Mutational analysis of a minibinder against a bacterial pyridoxamine 5'-phosphate oxidase domain protein

The target was a bacterial pyridoxamine 5'-phosphate oxidase N-terminal domain-containing protein.

Target sequence: MAEIALTDAMRDALAEVFTTRAFAMIATASKDGVPDMTFKGSMMVWDGEHLAYWERALGTTLRNMQENPNVCVMLTNFTNRTFYKWWGVAECLGEGELRQQVMDRTVAAELDRDPERRGYAIVIRVDKVSELGKITMERGA

Starting minibinder sequence: REFSFSMFEKVPFDPRVLEAARDAFDEVVEFAESLGDDEEDRQYVEDMIESILLVGKALQELVNQ

Predicted starting complex, target first:
Amino acid sequence: MAEIALTDAMRDALAEVFTTRAFAMIATASKDGVPDMTFKGSMMVWDGEHLAYWERALGTTLRNMQENPNVCVMLTNFTNRTFYKWWGVAECLGEGELRQQVMDRTVAAELDRDPERRGYAIVIRVDKVSELGKITMERGA
Amino acid sequence: REFSFSMFEKVPFDPRVLEAARDAFDEVVEFAESLGDDEEDRQYVEDMIESILLVGKALQELVNQ
């Protein structure tokens, strides 16, 4: 079991979301455990221990993360049958330098759907990773 | 355009997971109305639906712990 070290392969896989048959979803839950799942088009590897994305919807997903920061991100690529899951803890940034940095790296296709830039930068500290159903990385392992 | 939710109903999902999957499924079907009817567009929508199923199964495993 390796420590958390997000890879260039993960970065490349997430970069294909919505440009090929690759899809990223985030699963969240309310403080009472009511689950939600939705597609996200801007999920990216932020650094070796974090994912990030631009949350423009300002709805259930954001509310859940503000109440319960535990999340699971899943990437599926149906062309090459790649399958990643990342478990982590989300921080929701409505202001500040890190929010701007996430916005600056967000793909134009997603950012253009938020012309007033009302969204939140979501930064996820990754604690566990699986590939094809097998745990490959875990924090504190 | 003729996408069925029946595959989700065959899995013994927790009702709350099933409801979340239904909501995501309905959004995908609505999105599919903006696409054409060719095989590539149909496959793309089917891939989105399969992604929902996979996430639902992952959530179900957590609920069963």

All structures were modeled, and every effect on binding is a prediction drawn from them, not a measurement.

The first mutant, with tryptophan in place of Gln43 in binder helix 3, was predicted to engage the target far less strongly than the starting design did. Gln43 had only grazed target Arg21, and the mutant could not be placed reliably on the target. So faint a contact did not explain the loss. The starting design remained the template, the best design so far and the basis for the next mutation.

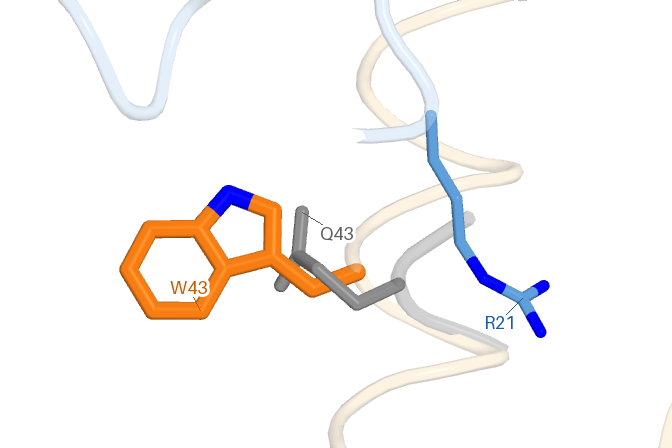
Tryptophan in place of binder Gln43 near target Arg21, with the old side chain gray, the new one orange and the target residue blue. Throughout, dashed lines are the polar contacts of just the one model drawn; the text counts only contacts that most of the models share.

Binding was modeled for glycine in place of Val55 together with methionine in place of Leu62, both in helix 3, and the pair helped. Val55 had rested against target Met25, Met37 and Met74, whereas glycine only skimmed the last two. Neither residue at binder position 62 made a consistent contact. Elsewhere, binder Glu27 gained a hydrogen bond to target Thr38. Removing the branched valine may have let the helices settle differently, but neither mutation was tested alone. This mutant became the template.

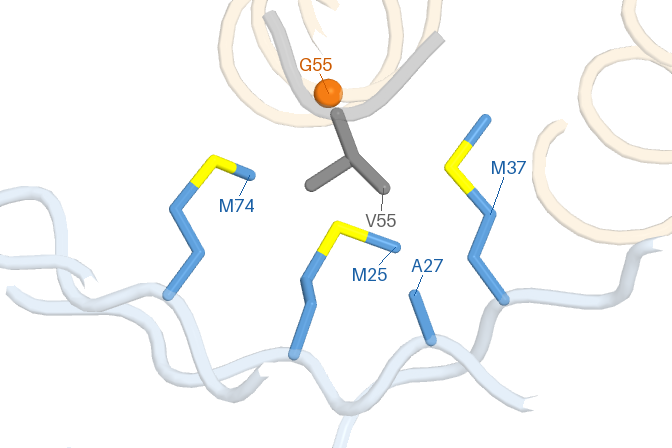
Glycine in place of binder Val55, with target Met25, Ala27, Met37 and Met74.

Aspartate in place of Glu27, in helix 2, left predicted affinity about where it was. The shorter acid lost the hydrogen bond to target Thr38, while binder Leu54 and Leu59 picked up contacts with target Phe83 and Ala27, respectively. The bond was apparently either worth little or offset by these gains. The template was kept.

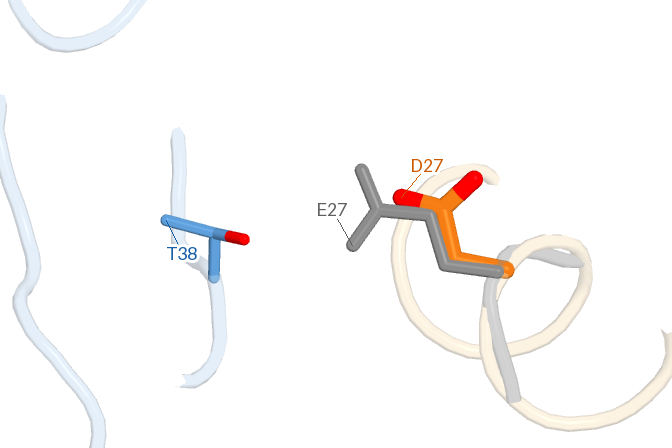
Aspartate in place of binder Glu27, with target Thr38.

With glutamine in place of Glu27 and glycine in place of Met48, the predicted hold on the target was neither appreciably firmer nor looser than the template's. Gln27 kept the hydrogen bond to target Thr38, added one to the backbone of target Phe39 and lay against both residues. In helix 3, glycine gave up most of the methionine's contact with target Phe23 and Phe39. Polar gains may have balanced nonpolar losses, and neither mutation was carried forward.

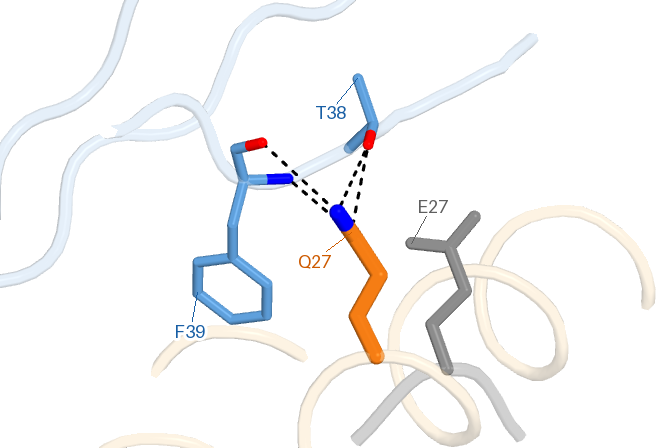
Glutamine in place of binder Glu27, with target Thr38 and Phe39.

A mutant with tryptophan in place of Tyr44 and phenylalanine in place of Asp47, both in helix 3, was predicted to engage the target much less strongly than the template. Tyr44 had leaned on target Phe23, while Asp47 had formed a salt bridge with target Arg21 and touched target Phe23 and Phe78. No dependable bound arrangement emerged for the mutant, perhaps because the larger rings crowded this patch. It was set aside.

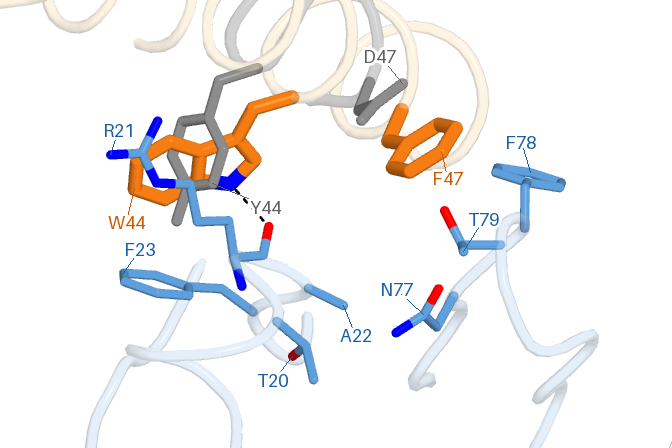
Tryptophan and phenylalanine in place of binder Tyr44 and Asp47, with target residues including Arg21, Phe23 and Phe78.

Valine in place of Ala24 in helix 2 was evaluated together with tyrosine in place of Met48, and the combination hurt predicted binding. Ala24 had only brushed target Met25 and Met37, whereas valine sat against target Met37 and Phe39. Tyr48 kept the methionine's partners and also reached target Phe18. However, binder Glu27 lost its hydrogen bond and binder Ile52 parted from target Met25. The added bulk may have shifted the fit, though the contacts did not show which mutation was responsible. The template was unchanged.

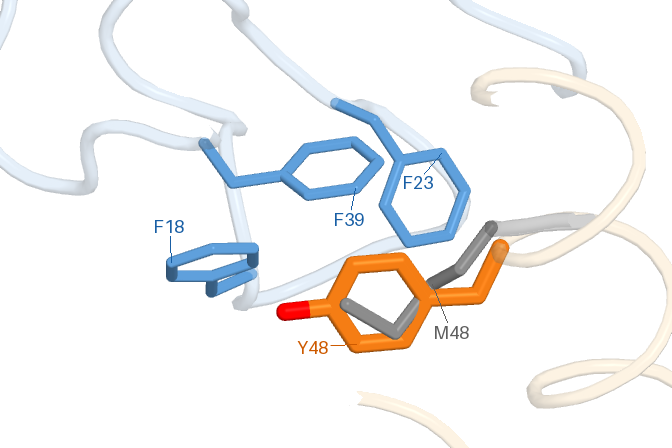
Tyrosine in place of binder Met48, with target Phe18, Phe23 and Phe39.

Leucine in place of Ala24, combined with threonine in place of Ala58 in helix 3, greatly improved predicted affinity. Leucine extended across target Met37, Thr38 and Phe39, a strand that alanine had scarcely reached. Thr58 met target Cys72 and turned a marginal contact with target Lys85 into a hydrogen bond. Binder Leu54 and Leu59 also gained contacts, although binder Glu27 and Val28 lost theirs with target Thr38 and Phe39. Covering nonpolar surface and giving the lysine a hydroxyl partner could both have contributed, and their shares were not separated. This mutant became the template.

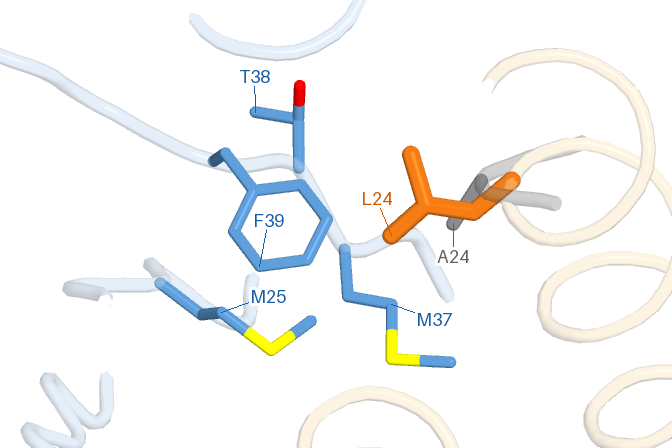
Leucine in place of binder Ala24, with target Met25, Met37, Thr38 and Phe39.

Judged against this template, tryptophan in place of Gly56 with glutamine in place of Met62 gave a far looser predicted hold. Gly56, in helix 3, had been just within reach of target Met37, and Met62 had by now settled against target Ala27 and Thr28. The mutant had no well-defined binding position. Either a large ring in a tight space or a polar amide replacing a nonpolar side chain could have been the cause, and both mutations were dropped.

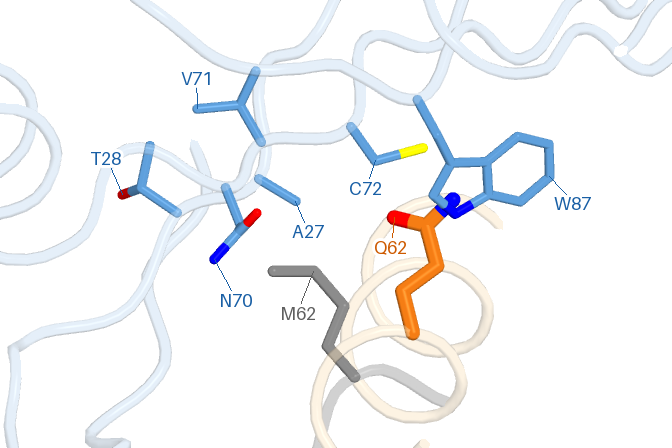
Glutamine in place of binder Met62, superimposed on the template's pose, with target residues including Ala27, Thr28, Cys72 and Trp87.

The mutant with phenylalanine in place of both Leu54 and Leu59, in helix 3, was predicted to bind far less strongly than the template. Leu54 had nestled against target Phe78 and Phe83, and Leu59 against target Ala27, Pro35, Asp36 and Met37. Modeling gave no reliable complex, suggesting that at least one site could not accommodate a larger, rigid ring. Both leucines were retained.

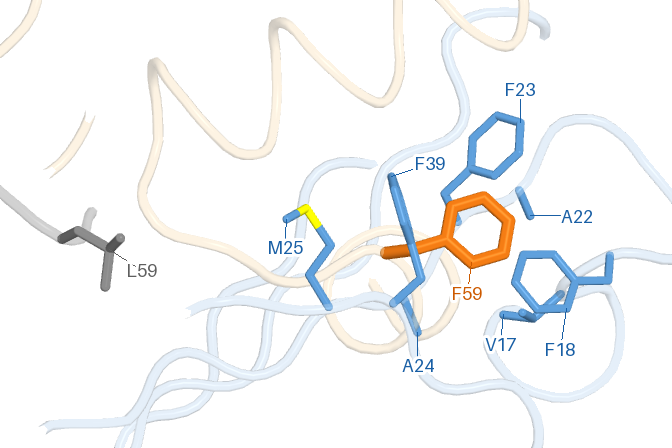
Phenylalanine in place of binder Leu59, superimposed on the template's pose, with target residues including Phe18, Phe23, Met25 and Phe39.

Binding was next computed for valine in place of Met62, which hurt it severely. Methionine had reached target Ala27 and Thr28, whereas the mutant's placement was uncertain. Valine is also nonpolar, but it is shorter, branches near the backbone and suits a helix less well, so reach and shape probably mattered here. The template kept Met62.

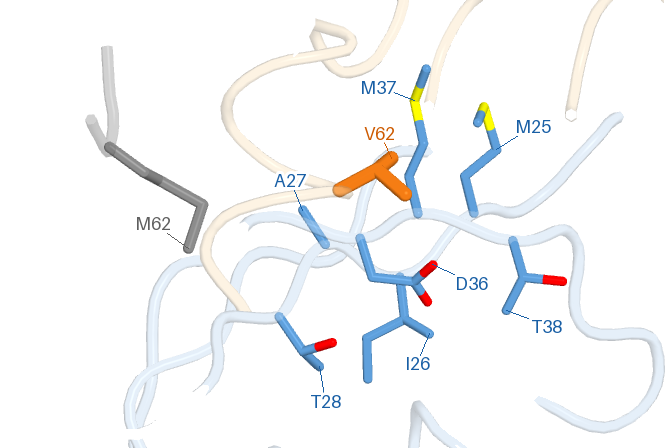
Valine in place of binder Met62, superimposed on the template's pose, with target residues including Ala27, Thr28 and Met37.

Tyrosine in place of Arg16, in helix 2, weakened predicted affinity. Arginine had donated a hydrogen bond to the backbone of target Gly33 while lying along target Pro35. Tyrosine touched target Val34 and Pro35 but lacked that bond, and binder Leu54 lost contact with target Phe83. The ring's contacts seemed not to repay these losses, and the mutation was not adopted.

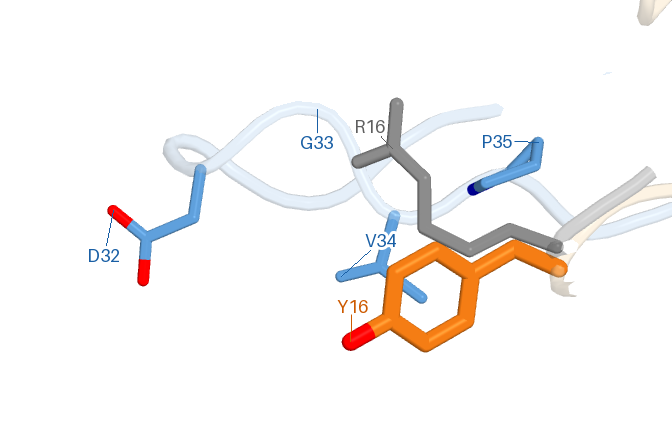
Tyrosine in place of binder Arg16, with target Asp32, Gly33, Val34 and Pro35.

With lysine in place of Arg16 and isoleucine in place of Met48, the modeled hold was much looser than the template's. Lysine preserved the positive charge and the contact with target Pro35, but not the hydrogen bond to target Gly33. Isoleucine met target Phe23 and Phe39, as methionine had. The missing bond, shared with the Tyr16 mutant, was a plausible contributor, although a cost from the branched isoleucine could not be excluded. Neither mutation was kept.

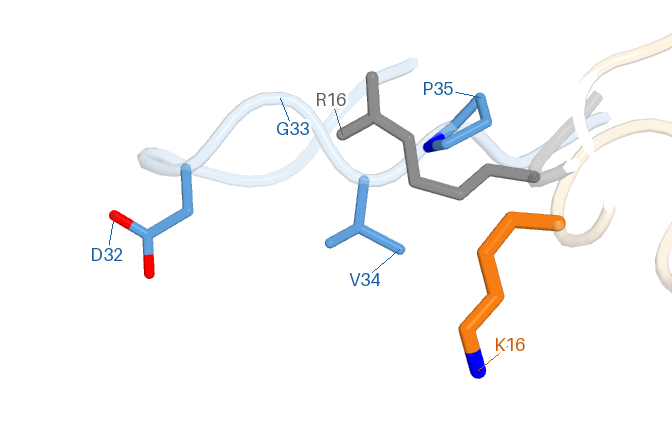
Lysine in place of binder Arg16, with target Asp32, Gly33, Val34 and Pro35.

The mutant with glycine in place of Leu54 was predicted to engage the target far less strongly than the template. It lacked the side chain that had adjoined target Phe78 and Phe83, and no trustworthy bound position was found. Lost nonpolar contact, a more flexible helix or both could account for this. Leu54 stayed.

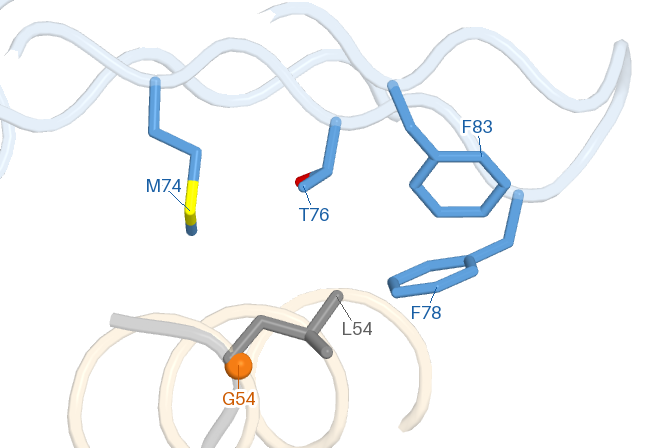
Glycine in place of binder Leu54, superimposed on the template's pose, with target Met74, Thr76, Phe78 and Phe83.

Binding was modeled for arginine in place of Glu50, in helix 3, and the mutation helped. Both side chains lay against target Phe78, so the contacts alone did not explain the gain. Arginine's long chain and flat, positively charged end may suit an aromatic ring better than a carboxylate does. This mutant became the template.

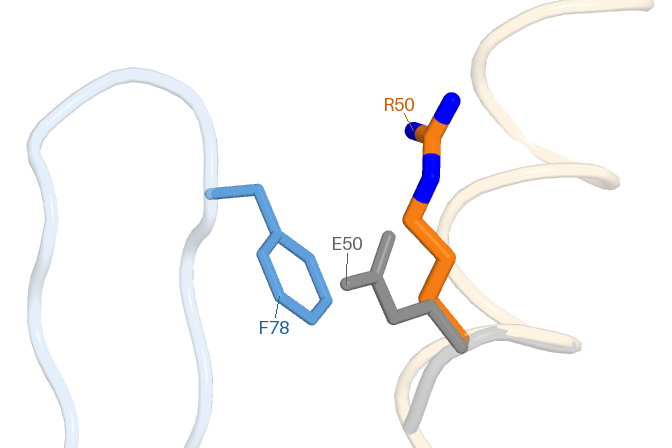
Arginine in place of binder Glu50, with target Phe78.

Leucine in place of Tyr44 with isoleucine in place of Val45, both in helix 3, left predicted affinity essentially as it was. Leucine preserved the tyrosine's contacts with target Arg21 and Phe23, although binder Asp47 drew away from that phenylalanine. Binder position 45 had no persistent target partner before or after. An aromatic ring at binder position 44 thus appeared dispensable. The template was retained.

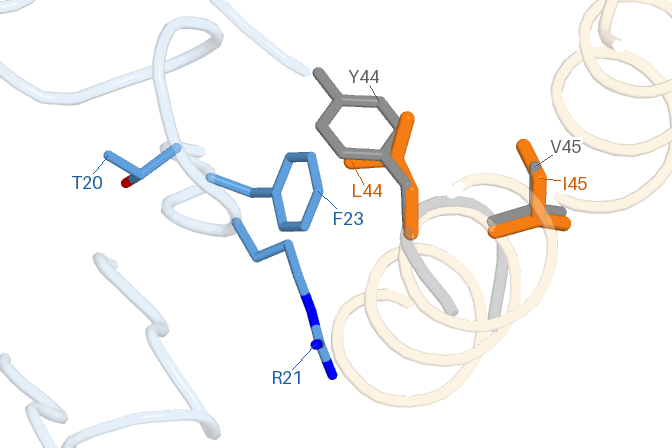
Leucine and isoleucine in place of binder Tyr44 and Val45, with target Thr20, Arg21 and Phe23.

Judged against the template, asparagine in place of Asp47 with leucine in place of Ile52, also in helix 3, gave about the same predicted hold. Asn47 stayed against target Phe23 and Phe78 but lost the salt bridge to target Arg21, which paired instead with binder Asp41 and the backbone of binder Glu40. Leu52 kept the contact with target Phe39 and added target Met37, while binder Ser51 lost its hydrogen bond to target Thr76. These exchanges may have canceled out, and the mutations were not carried forward.

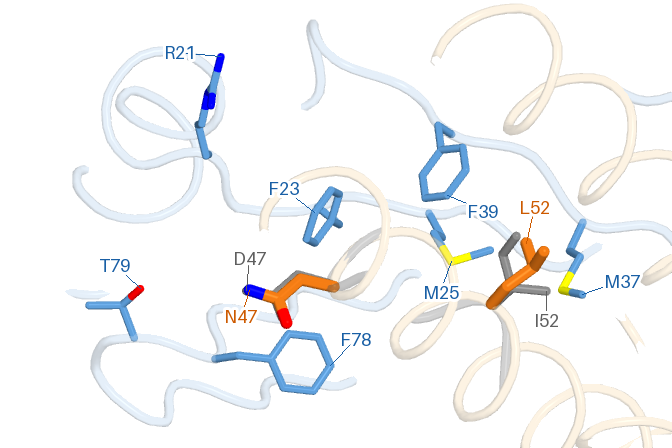
Asparagine and leucine in place of binder Asp47 and Ile52, with target residues including Arg21, Phe23, Met37, Phe39 and Phe78.

The best design overall carried Leu24, Arg50, Gly55, Thr58 and Met62, and was predicted to bind far better than the starting design, with a confidently modeled interface.

Final sequence: REFSFSMFEKVPFDPRVLEAARDLFDEVVEFAESLGDDEEDRQYVEDMIRSILLGGKTLQEMVNQ

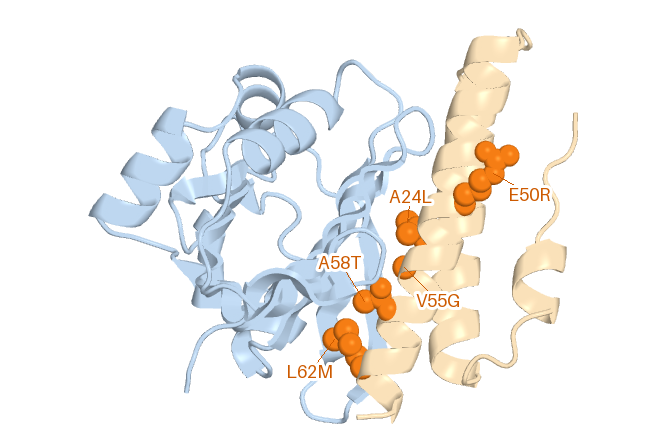
The final complex, with the target pale blue, the binder pale orange and the side chains that differ from the start shown as orange spheres.

Overall, the predictions favored a binder whose helices 2 and 3 covered the target's largely nonpolar strand surface with medium-sized aliphatic side chains. Binder Leu54 against target Phe78 and Phe83, and binder Met62 against target Ala27 and Thr28, were supported by single mutations. Support came only from paired mutations for binder Leu24 over target Met37 to Phe39, binder Leu59 near target Pro35, and a small glycine at binder position 55. Among polar residues, the predictions favored an arginine at binder position 16 reaching the backbone of target Gly33, another at position 50 beside target Phe78 and, jointly with Leu24, a threonine at position 58 hydrogen-bonded to target Lys85.

Binder positions 44, 47, 48 and 52 covered the region around target Phe23 and Phe39 but each tolerated a replacement in a paired mutant, and the salt bridge from binder Asp47 appeared replaceable. The predictions disfavored shortening binder Leu54 or Met62 and giving up the hydrogen bond from binder Arg16. They also argued against adding aromatic bulk: although the target site was rich in phenylalanine, every mutant that introduced tryptophan, phenylalanine or tyrosine was predicted to bind less well than its template.